Side-chain preferences of a minibinder against a DUF4926 domain-containing protein

The site posed a problem of mixed chemistry: leucine, valine and alanine side chains lay among glutamates, threonines and histidines, across a set of strands and their neighbouring loops. A binder on such a surface has to cover nonpolar groups while leaving the polar ones access to water or to a new partner. The target was a bacterial DUF4926 domain-containing protein, and the binder was a 90-residue minibinder that faced it with helices 1 and 3. Nothing was measured experimentally; all structures and binding effects were computed predictions.

Target sequence: MNTINELDAVALTCDQPEHGLVRGDVGTAVLVHGNGEAFEVEFVGYDGHTVALLTLERSQVRSLHTHDIPHARELQAAS

Starting binder sequence: SPPSKKEIMAFVKAQMKIAAAITKEFKAFLKTTNDIDEAMDFFDKLADEKYAEARKKFPGFEETIEELKKAMKRHYKRVAERAKEARAAQ

The predicted pose of the binder on its target:
């Protein structure tokens, strides 16, 4: 299991439908709880607006892999 | 001494509930104002209120609570700015 440090990029391992986020969405671990048992993860769109700041347990995130393919997912537009 | 894994996870569960309550009440307050300074003053009071019990229950987590408040404040300032911008564009 890879160590996740503060400011590391992480990907969701499951959907977060209350926030319009899905498995594979990438955020930043802005705070590490304990020895990596949980994290505060910030999700930001390319326009610089924050999407969510979530408290996620270790099992709800993963480190990025060197063999991951970058992917862009468009959030549904809001008026 | 460092907190146990059990104590860390108990604090994390409390944090999840606290963060959800702050989100709900802050977003409701944002419906009543476009004044960012007023919104941030409200956030400070709200966060202090919501963490009051956790400070007593988890005395070893005071520094963590302050870091959490700072991170949430940055986040909710952006939320407030976005809400103000959205209303101005209508």
């Amino acid at each position: 299991m890879n160590t996740i440090n503060e400011l590391d990029a992480v990907a969701l391992t499951c959907d977060q439908p209350e926030h319009g986020l899905v498995r594979g969405d990438v955020g930043t671990a802005v705070l590490v709880h304990g020895n990596g048992e949980a994290f505060e993860v910030e999700f930001v769109g390319y326009d610089g607006h924050t999407v969510a700041l979530l408290t996620l347990e270790r099992s709800q995130v993963r480190s990025l892999h060197t063999h991951d393919i970058p992917h862009a997912r468009e959030l549904q537009a809001a008026s | 001494s460092p907190p146990s894994k059990k104590e860390i996870m108990a604090f994390v569960k409390a944090q999840m509930k606290i963060a959800a309550a702050i989100t709900k009440e802050f977003k409701a307050f944002l419906k009543t104002t476009n004044d960012i300074d007023e919104a941030m003053d409200f956030f400070d009071k709200l966060a202090d209120e919501k963490y009051a019990e956790a400070r007593k229950k988890f005395p070893g987590f005071e520094e963590t609570i302050e870091e959490l408040k700072k991170a949430m404040k940055r986040h909710y300032k952006r939320v407030a700015e976005r809400a103000k911008e959205a209303r101005a564009a209508q």

Each round tested a mutation on the incumbent, meaning the best design up to that point.

Round 1. The mutation was I to F at position 8, in helix 1, where the isoleucine rested against the target's H33, G34 and E37. The computed verdict was a probable large loss in affinity. The variant could not be placed reliably on the target, so its contacts were unknown. A rigid aromatic ring may have been too bulky for the space beside the target's G34.

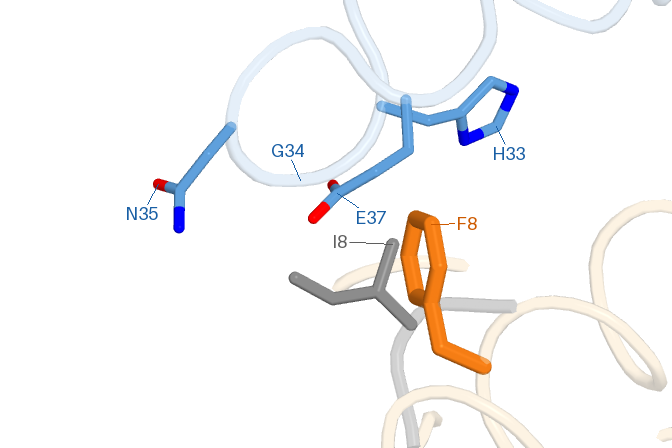
Close-up of I to F at position 8, with the old side chain in gray, the new one in orange and target residues H33, G34, N35 and E37 in blue. Throughout, dashed lines are the polar contacts of just the one model drawn; a bond that most other predictions lack is treated as absent in the text.

Round 2. H to T at position 75, in helix 3, replaced a histidine that hydrogen-bonded to the target's T50 and lay against T50, A52 and L53. For this variant, predicted affinity fell relative to the incumbent. The threonine still touched the target's T50 and L53 and formed a hydrogen bond to E42, while the binder's R78 gained one to the backbone of the target's G48. These additions apparently did not make up for losing the A52 contact and the bond to T50.

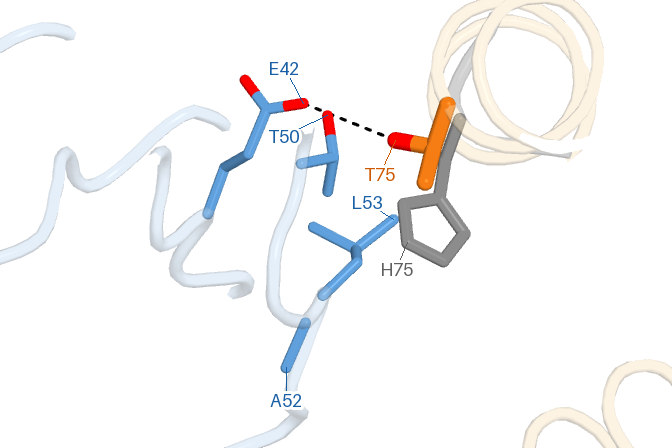
H to T at position 75, shown with target residues E42, T50, A52 and L53.

Round 3. Q to N at position 15 shortened a helix 1 side chain that leaned on the target's T55. Relative to the incumbent, modelled affinity was sharply lowered. No dependable bound arrangement emerged. Asparagine keeps the amide but is one methylene shorter, which suggested that reach mattered here.

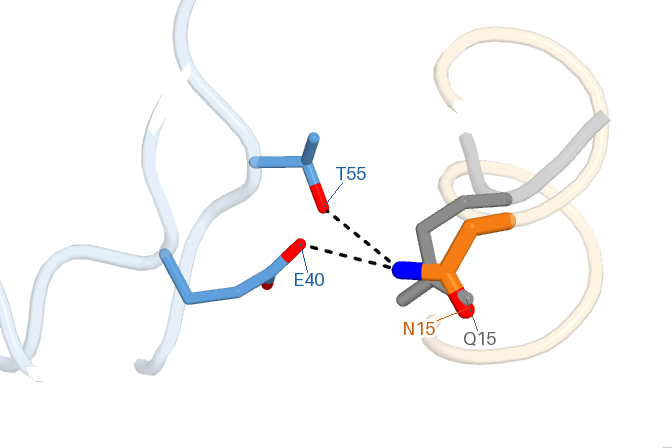
Q to N at position 15, shown with target residues E40 and T55.

Round 4. R to H at position 78, in helix 3, removed an arginine that formed a salt bridge with the target's E42 and touched T50. The variant's predicted affinity was maintained, and the incumbent stayed. The histidine only grazed the target's T50, while the binder's V79 came into contact with that residue. Either the salt bridge contributed little or the new packing offset its loss.

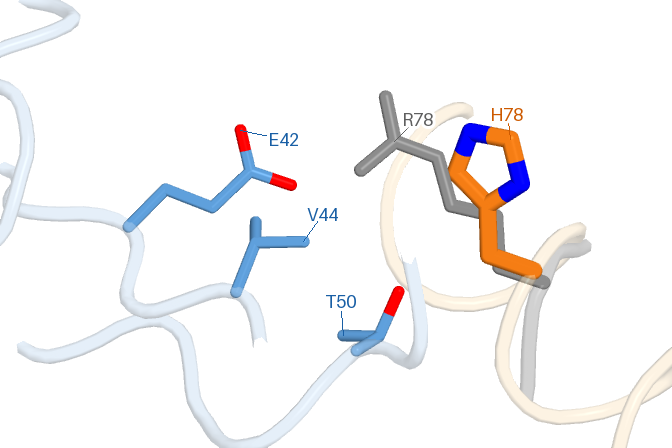
R to H at position 78, shown with target residues E42, V44 and T50.

Round 5. R to Q at position 82, in helix 3, changed a residue that lay against the target's H49 and hydrogen-bonded to the backbone of T50. The prediction pointed to a gain in affinity, and the variant became the incumbent. Glutamine made the same contacts, so they did not explain the gain. Possibly a shorter, neutral side chain held the same bond at less cost in flexibility and lost hydration.

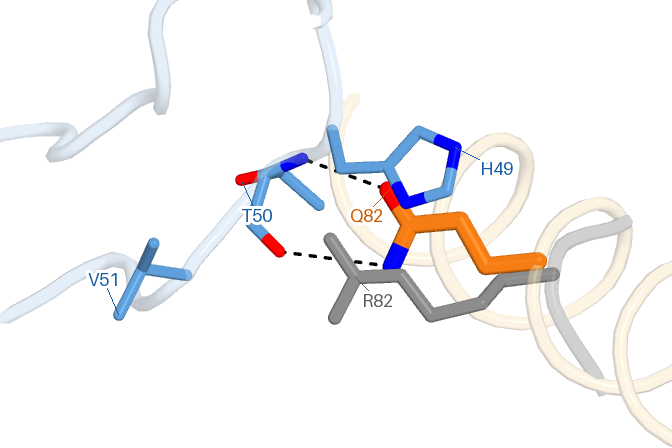
R to Q at position 82, shown with target residues H49, T50 and V51.

Round 6. The mutation was T to W at position 64, in helix 3, where the threonine just brushed the target's H33. Predicted affinity fell far below that of the incumbent. The modelled complex was too uncertain to assign new contacts. The large indole may have crowded the area around the target's H33, which the binder's I8, F11, V12 and L68 already covered.

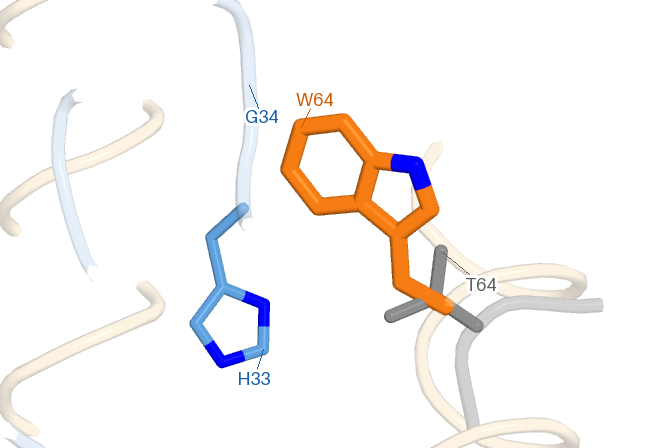
T to W at position 64, shown with target residues H33 and G34.

Round 7. Q to N at position 15 was tried on the incumbent that now carried Q82, in which the binder's Q15 still met the target's T55. Computed affinity was greatly lowered. The asparagine made only marginal contact with the target's E40 and T55, although the binder's H75 gained a hydrogen bond to the target's E42. This supported the inference that position 15 needed enough length to sit against T55.

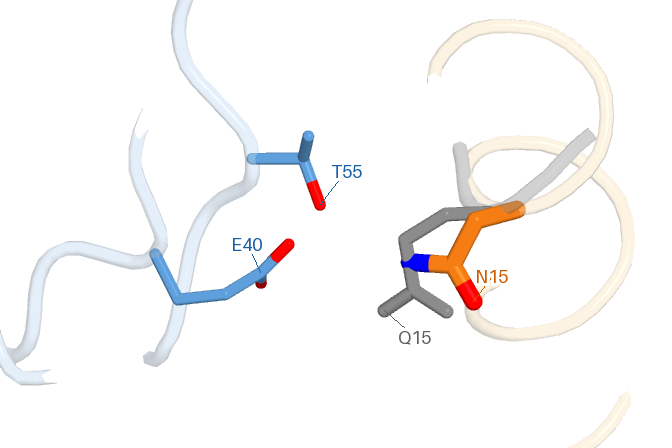
Q to N at position 15, shown beside target residues E40 and T55.

Round 8. Q to N at position 82 shortened the glutamine that touched the target's H49 and bonded to the backbone of T50. The variant's predicted affinity decreased, so Q82 was retained. Asparagine kept the H49 contact but lost the hydrogen bond. Of the three residues seen here, glutamine seemed to fit best, reaching the backbone without the extra length and charge of arginine.

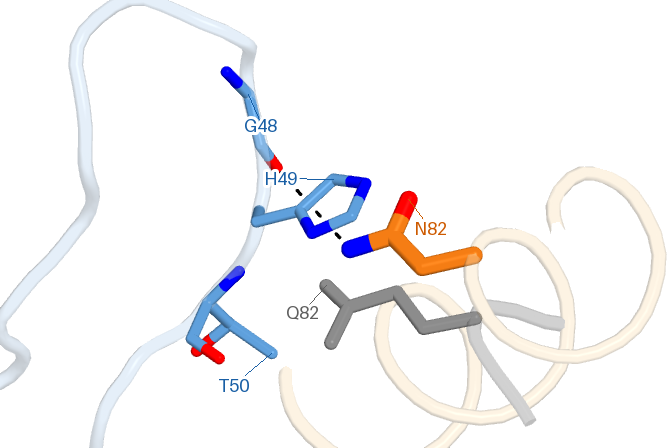
Q to N at position 82, shown with target residues G48, H49 and T50.

Round 9. L to Y at position 68, in helix 3, replaced a leucine nestled among the target's L31, H33 and E40. The modelling indicated a probable steep loss in affinity. It gave no trustworthy placement of the binder. Tyrosine is longer, flatter and tipped with a hydroxyl, and it probably fitted poorly into a space that suited leucine.

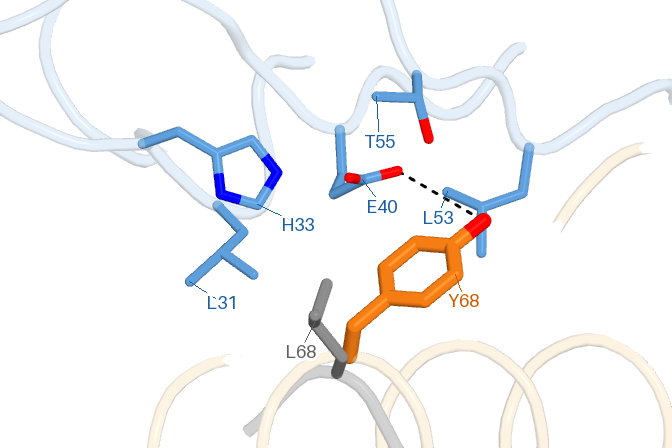
L to Y at position 68, shown with target residues L31, H33, E40, L53 and T55.

Round 10. R to E at position 78 reversed the charge of the residue that formed a salt bridge with the target's E42. Predicted affinity stayed about level with that of the incumbent, which was kept. The new glutamate sat close to E42, bringing like charges together. Tolerance of this reversal suggested that the pairing was worth little, perhaps because water screened the charges.

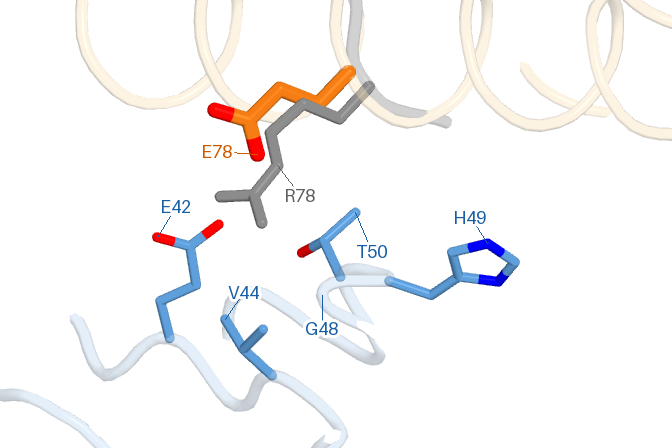
R to E at position 78, shown with target residues E42, V44, G48, H49 and T50.

Round 11. The mutation was E to I at position 67, in helix 3, where the glutamate made glancing contact with the target's L31. Relative to the incumbent, expected affinity was lowered by a wide margin. The isoleucine did settle against L31, so the contacts did not account for the result. The position may have needed a polar or acidic group, or may have accommodated a β-branched side chain badly.

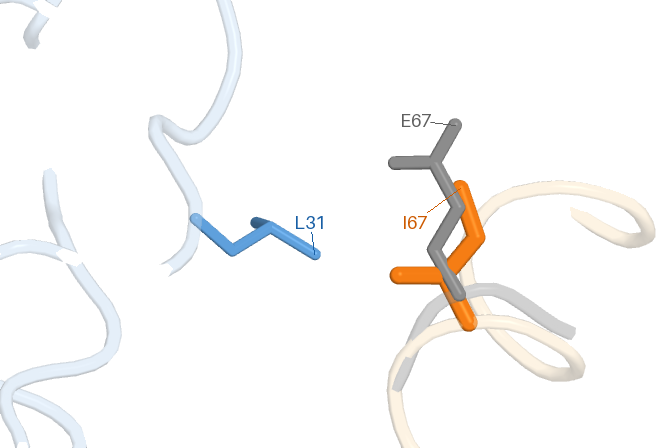
E to I at position 67, shown with target residue L31.

Round 12. A to I at position 71, in helix 3, enlarged a side chain that scarcely reached the target's L53. The variant's predicted affinity increased, and it became the incumbent, carrying I71 along with Q82. The isoleucine contacted the target's V30, L31 and L53, and the binder's E67 now rested on L31 as well. The larger aliphatic group probably buried a nonpolar patch that alanine had left mostly uncovered.

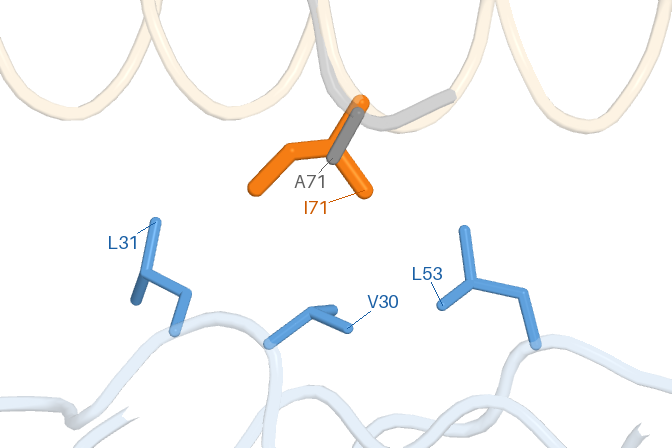
A to I at position 71, shown with target residues V30, L31 and L53.

Round 13. E to D at position 67 shortened a glutamate that lay on the target's L31 and near the like charge of the target's E6. The prediction was that affinity probably did not differ much, and E67 stayed. Aspartate was no longer close to that charge but only skimmed L31, and the two effects may have cancelled. Together with round 11, this suggested that an acidic or polar character mattered more here than packing.

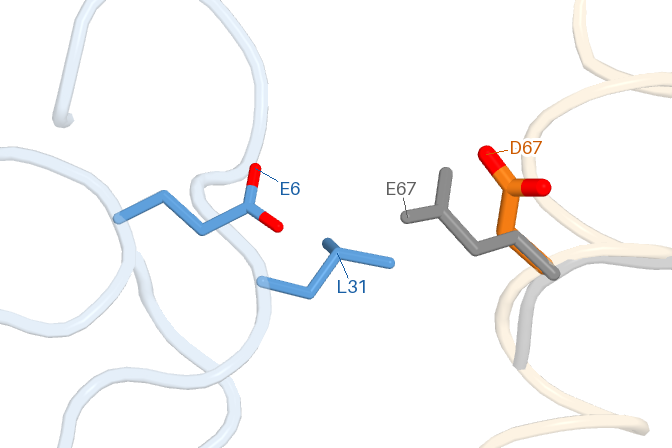
E to D at position 67, shown with target residues E6 and L31.

Round 14. I to Q at position 8 put a polar side chain where isoleucine met the target's H33, G34 and E37. Modelled affinity held roughly level, and the incumbent kept I8. Glutamine still touched H33 and G34 and added a hydrogen bond to the G34 backbone, but it left E37, and the binder's F11 lost contact with the target's H33. The bond may have balanced the lost packing, with flexible glutamine fitting where phenylalanine apparently could not.

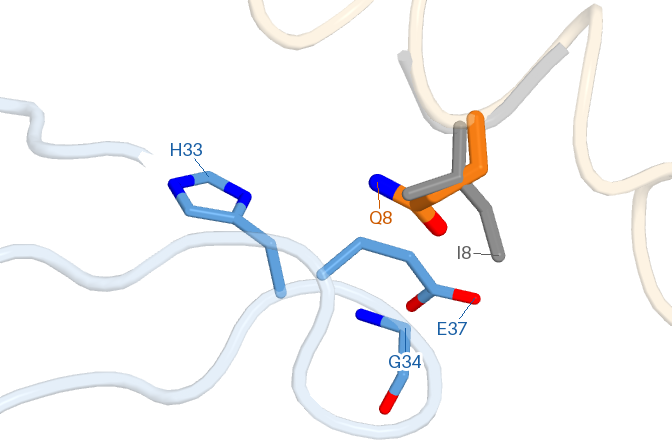
I to Q at position 8, shown with target residues H33, G34 and E37.

Round 15. The mutation was T to E at position 23, in helix 1, where the threonine had no consistent contact with the target. Relative to the incumbent, predicted affinity was raised, and E23 was carried forward with I71 and Q82. The glutamate formed a hydrogen bond with H19, in a loop of the target. Its greater length probably extended the interface to a partner that threonine could not reach.

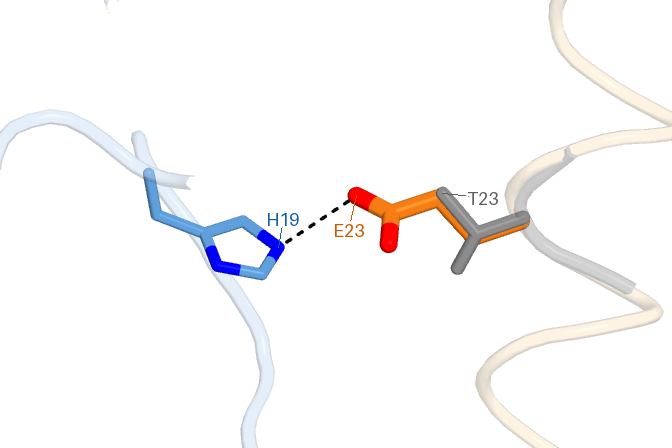
T to E at position 23, shown with target residue H19.

Round 16. E to H at position 85, in helix 3, changed a residue in faint contact with the target's H49. The variant's computed affinity was essentially maintained, and the incumbent stayed. The histidine found no lasting partner on the target. The position was probably too peripheral for the exchange to matter.

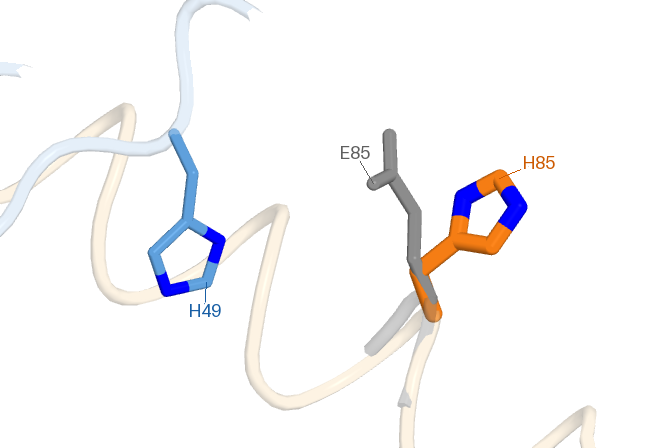
E to H at position 85, shown with target residue H49.

Round 17. R to M at position 78 put a nonpolar side chain in place of the arginine paired with the target's E42. The predicted result was probably no real difference in affinity, and R78 remained. Methionine lay against the target's T50, and the binder's M72 picked up a contact with the target's L53. With histidine and glutamate also tolerated, the simplest reading was that the salt bridge was dispensable.

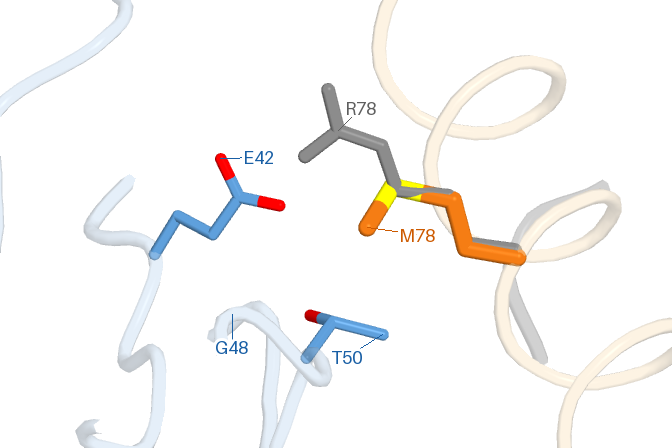
R to M at position 78, shown with target residues E42, G48 and T50.

The best design overall combined R to Q at position 82, A to I at position 71 and T to E at position 23. It was predicted to bind far better than the starting design, and its interface was modelled with confidence. That model also showed a salt bridge between the binder's unchanged K13 and the target's E57, whose contribution no round isolated.

Final binder sequence: SPPSKKEIMAFVKAQMKIAAAIEKEFKAFLKTTNDIDEAMDFFDKLADEKYAEARKKFPGFEETIEELKKIMKRHYKRVAEQAKEARAAQ

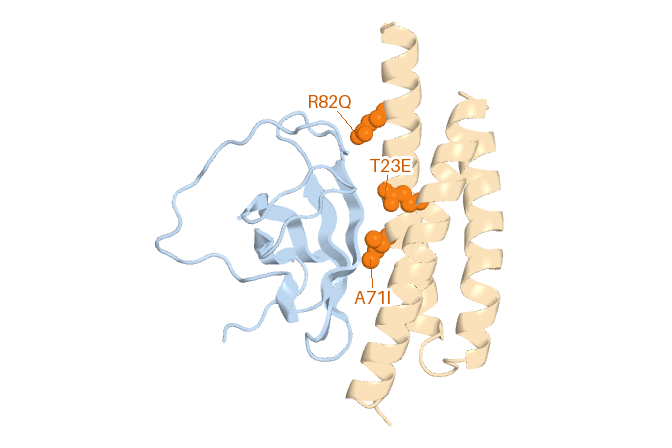
The whole final complex, with the target in pale blue, the binder in pale orange and the side chains that differ from the start as orange spheres.

The predictions favored a binder with aliphatic side chains over the target's strands and polar side chains long enough to reach its loops. On helix 3, that meant leucine at position 68 against the target's L31, H33 and E40, and isoleucine at position 71 over the target's V30, L31 and L53. Histidine was preferred at position 75, where it both packed and hydrogen-bonded, and glutamine at position 82, where it reached the backbone of the target's T50. On helix 1, the favored residues were glutamine at position 15 against the target's T55, glutamate at position 23 for the target's H19, and either isoleucine or glutamine at position 8. The binder's K5, M9, F11, V12, K13 and M16 also lined the interface but were not varied.

The predictions disfavored the large aromatics tried at binder positions 8, 64 and 68, the shorter amide of asparagine at positions 15 and 82, and threonine at position 75. Position 67 did better with either acidic residue than with isoleucine, while positions 78 and 85 tolerated every replacement tried. Added nonpolar contact was therefore favored only in the right place, and a salt bridge in the model did not by itself mark a residue as important.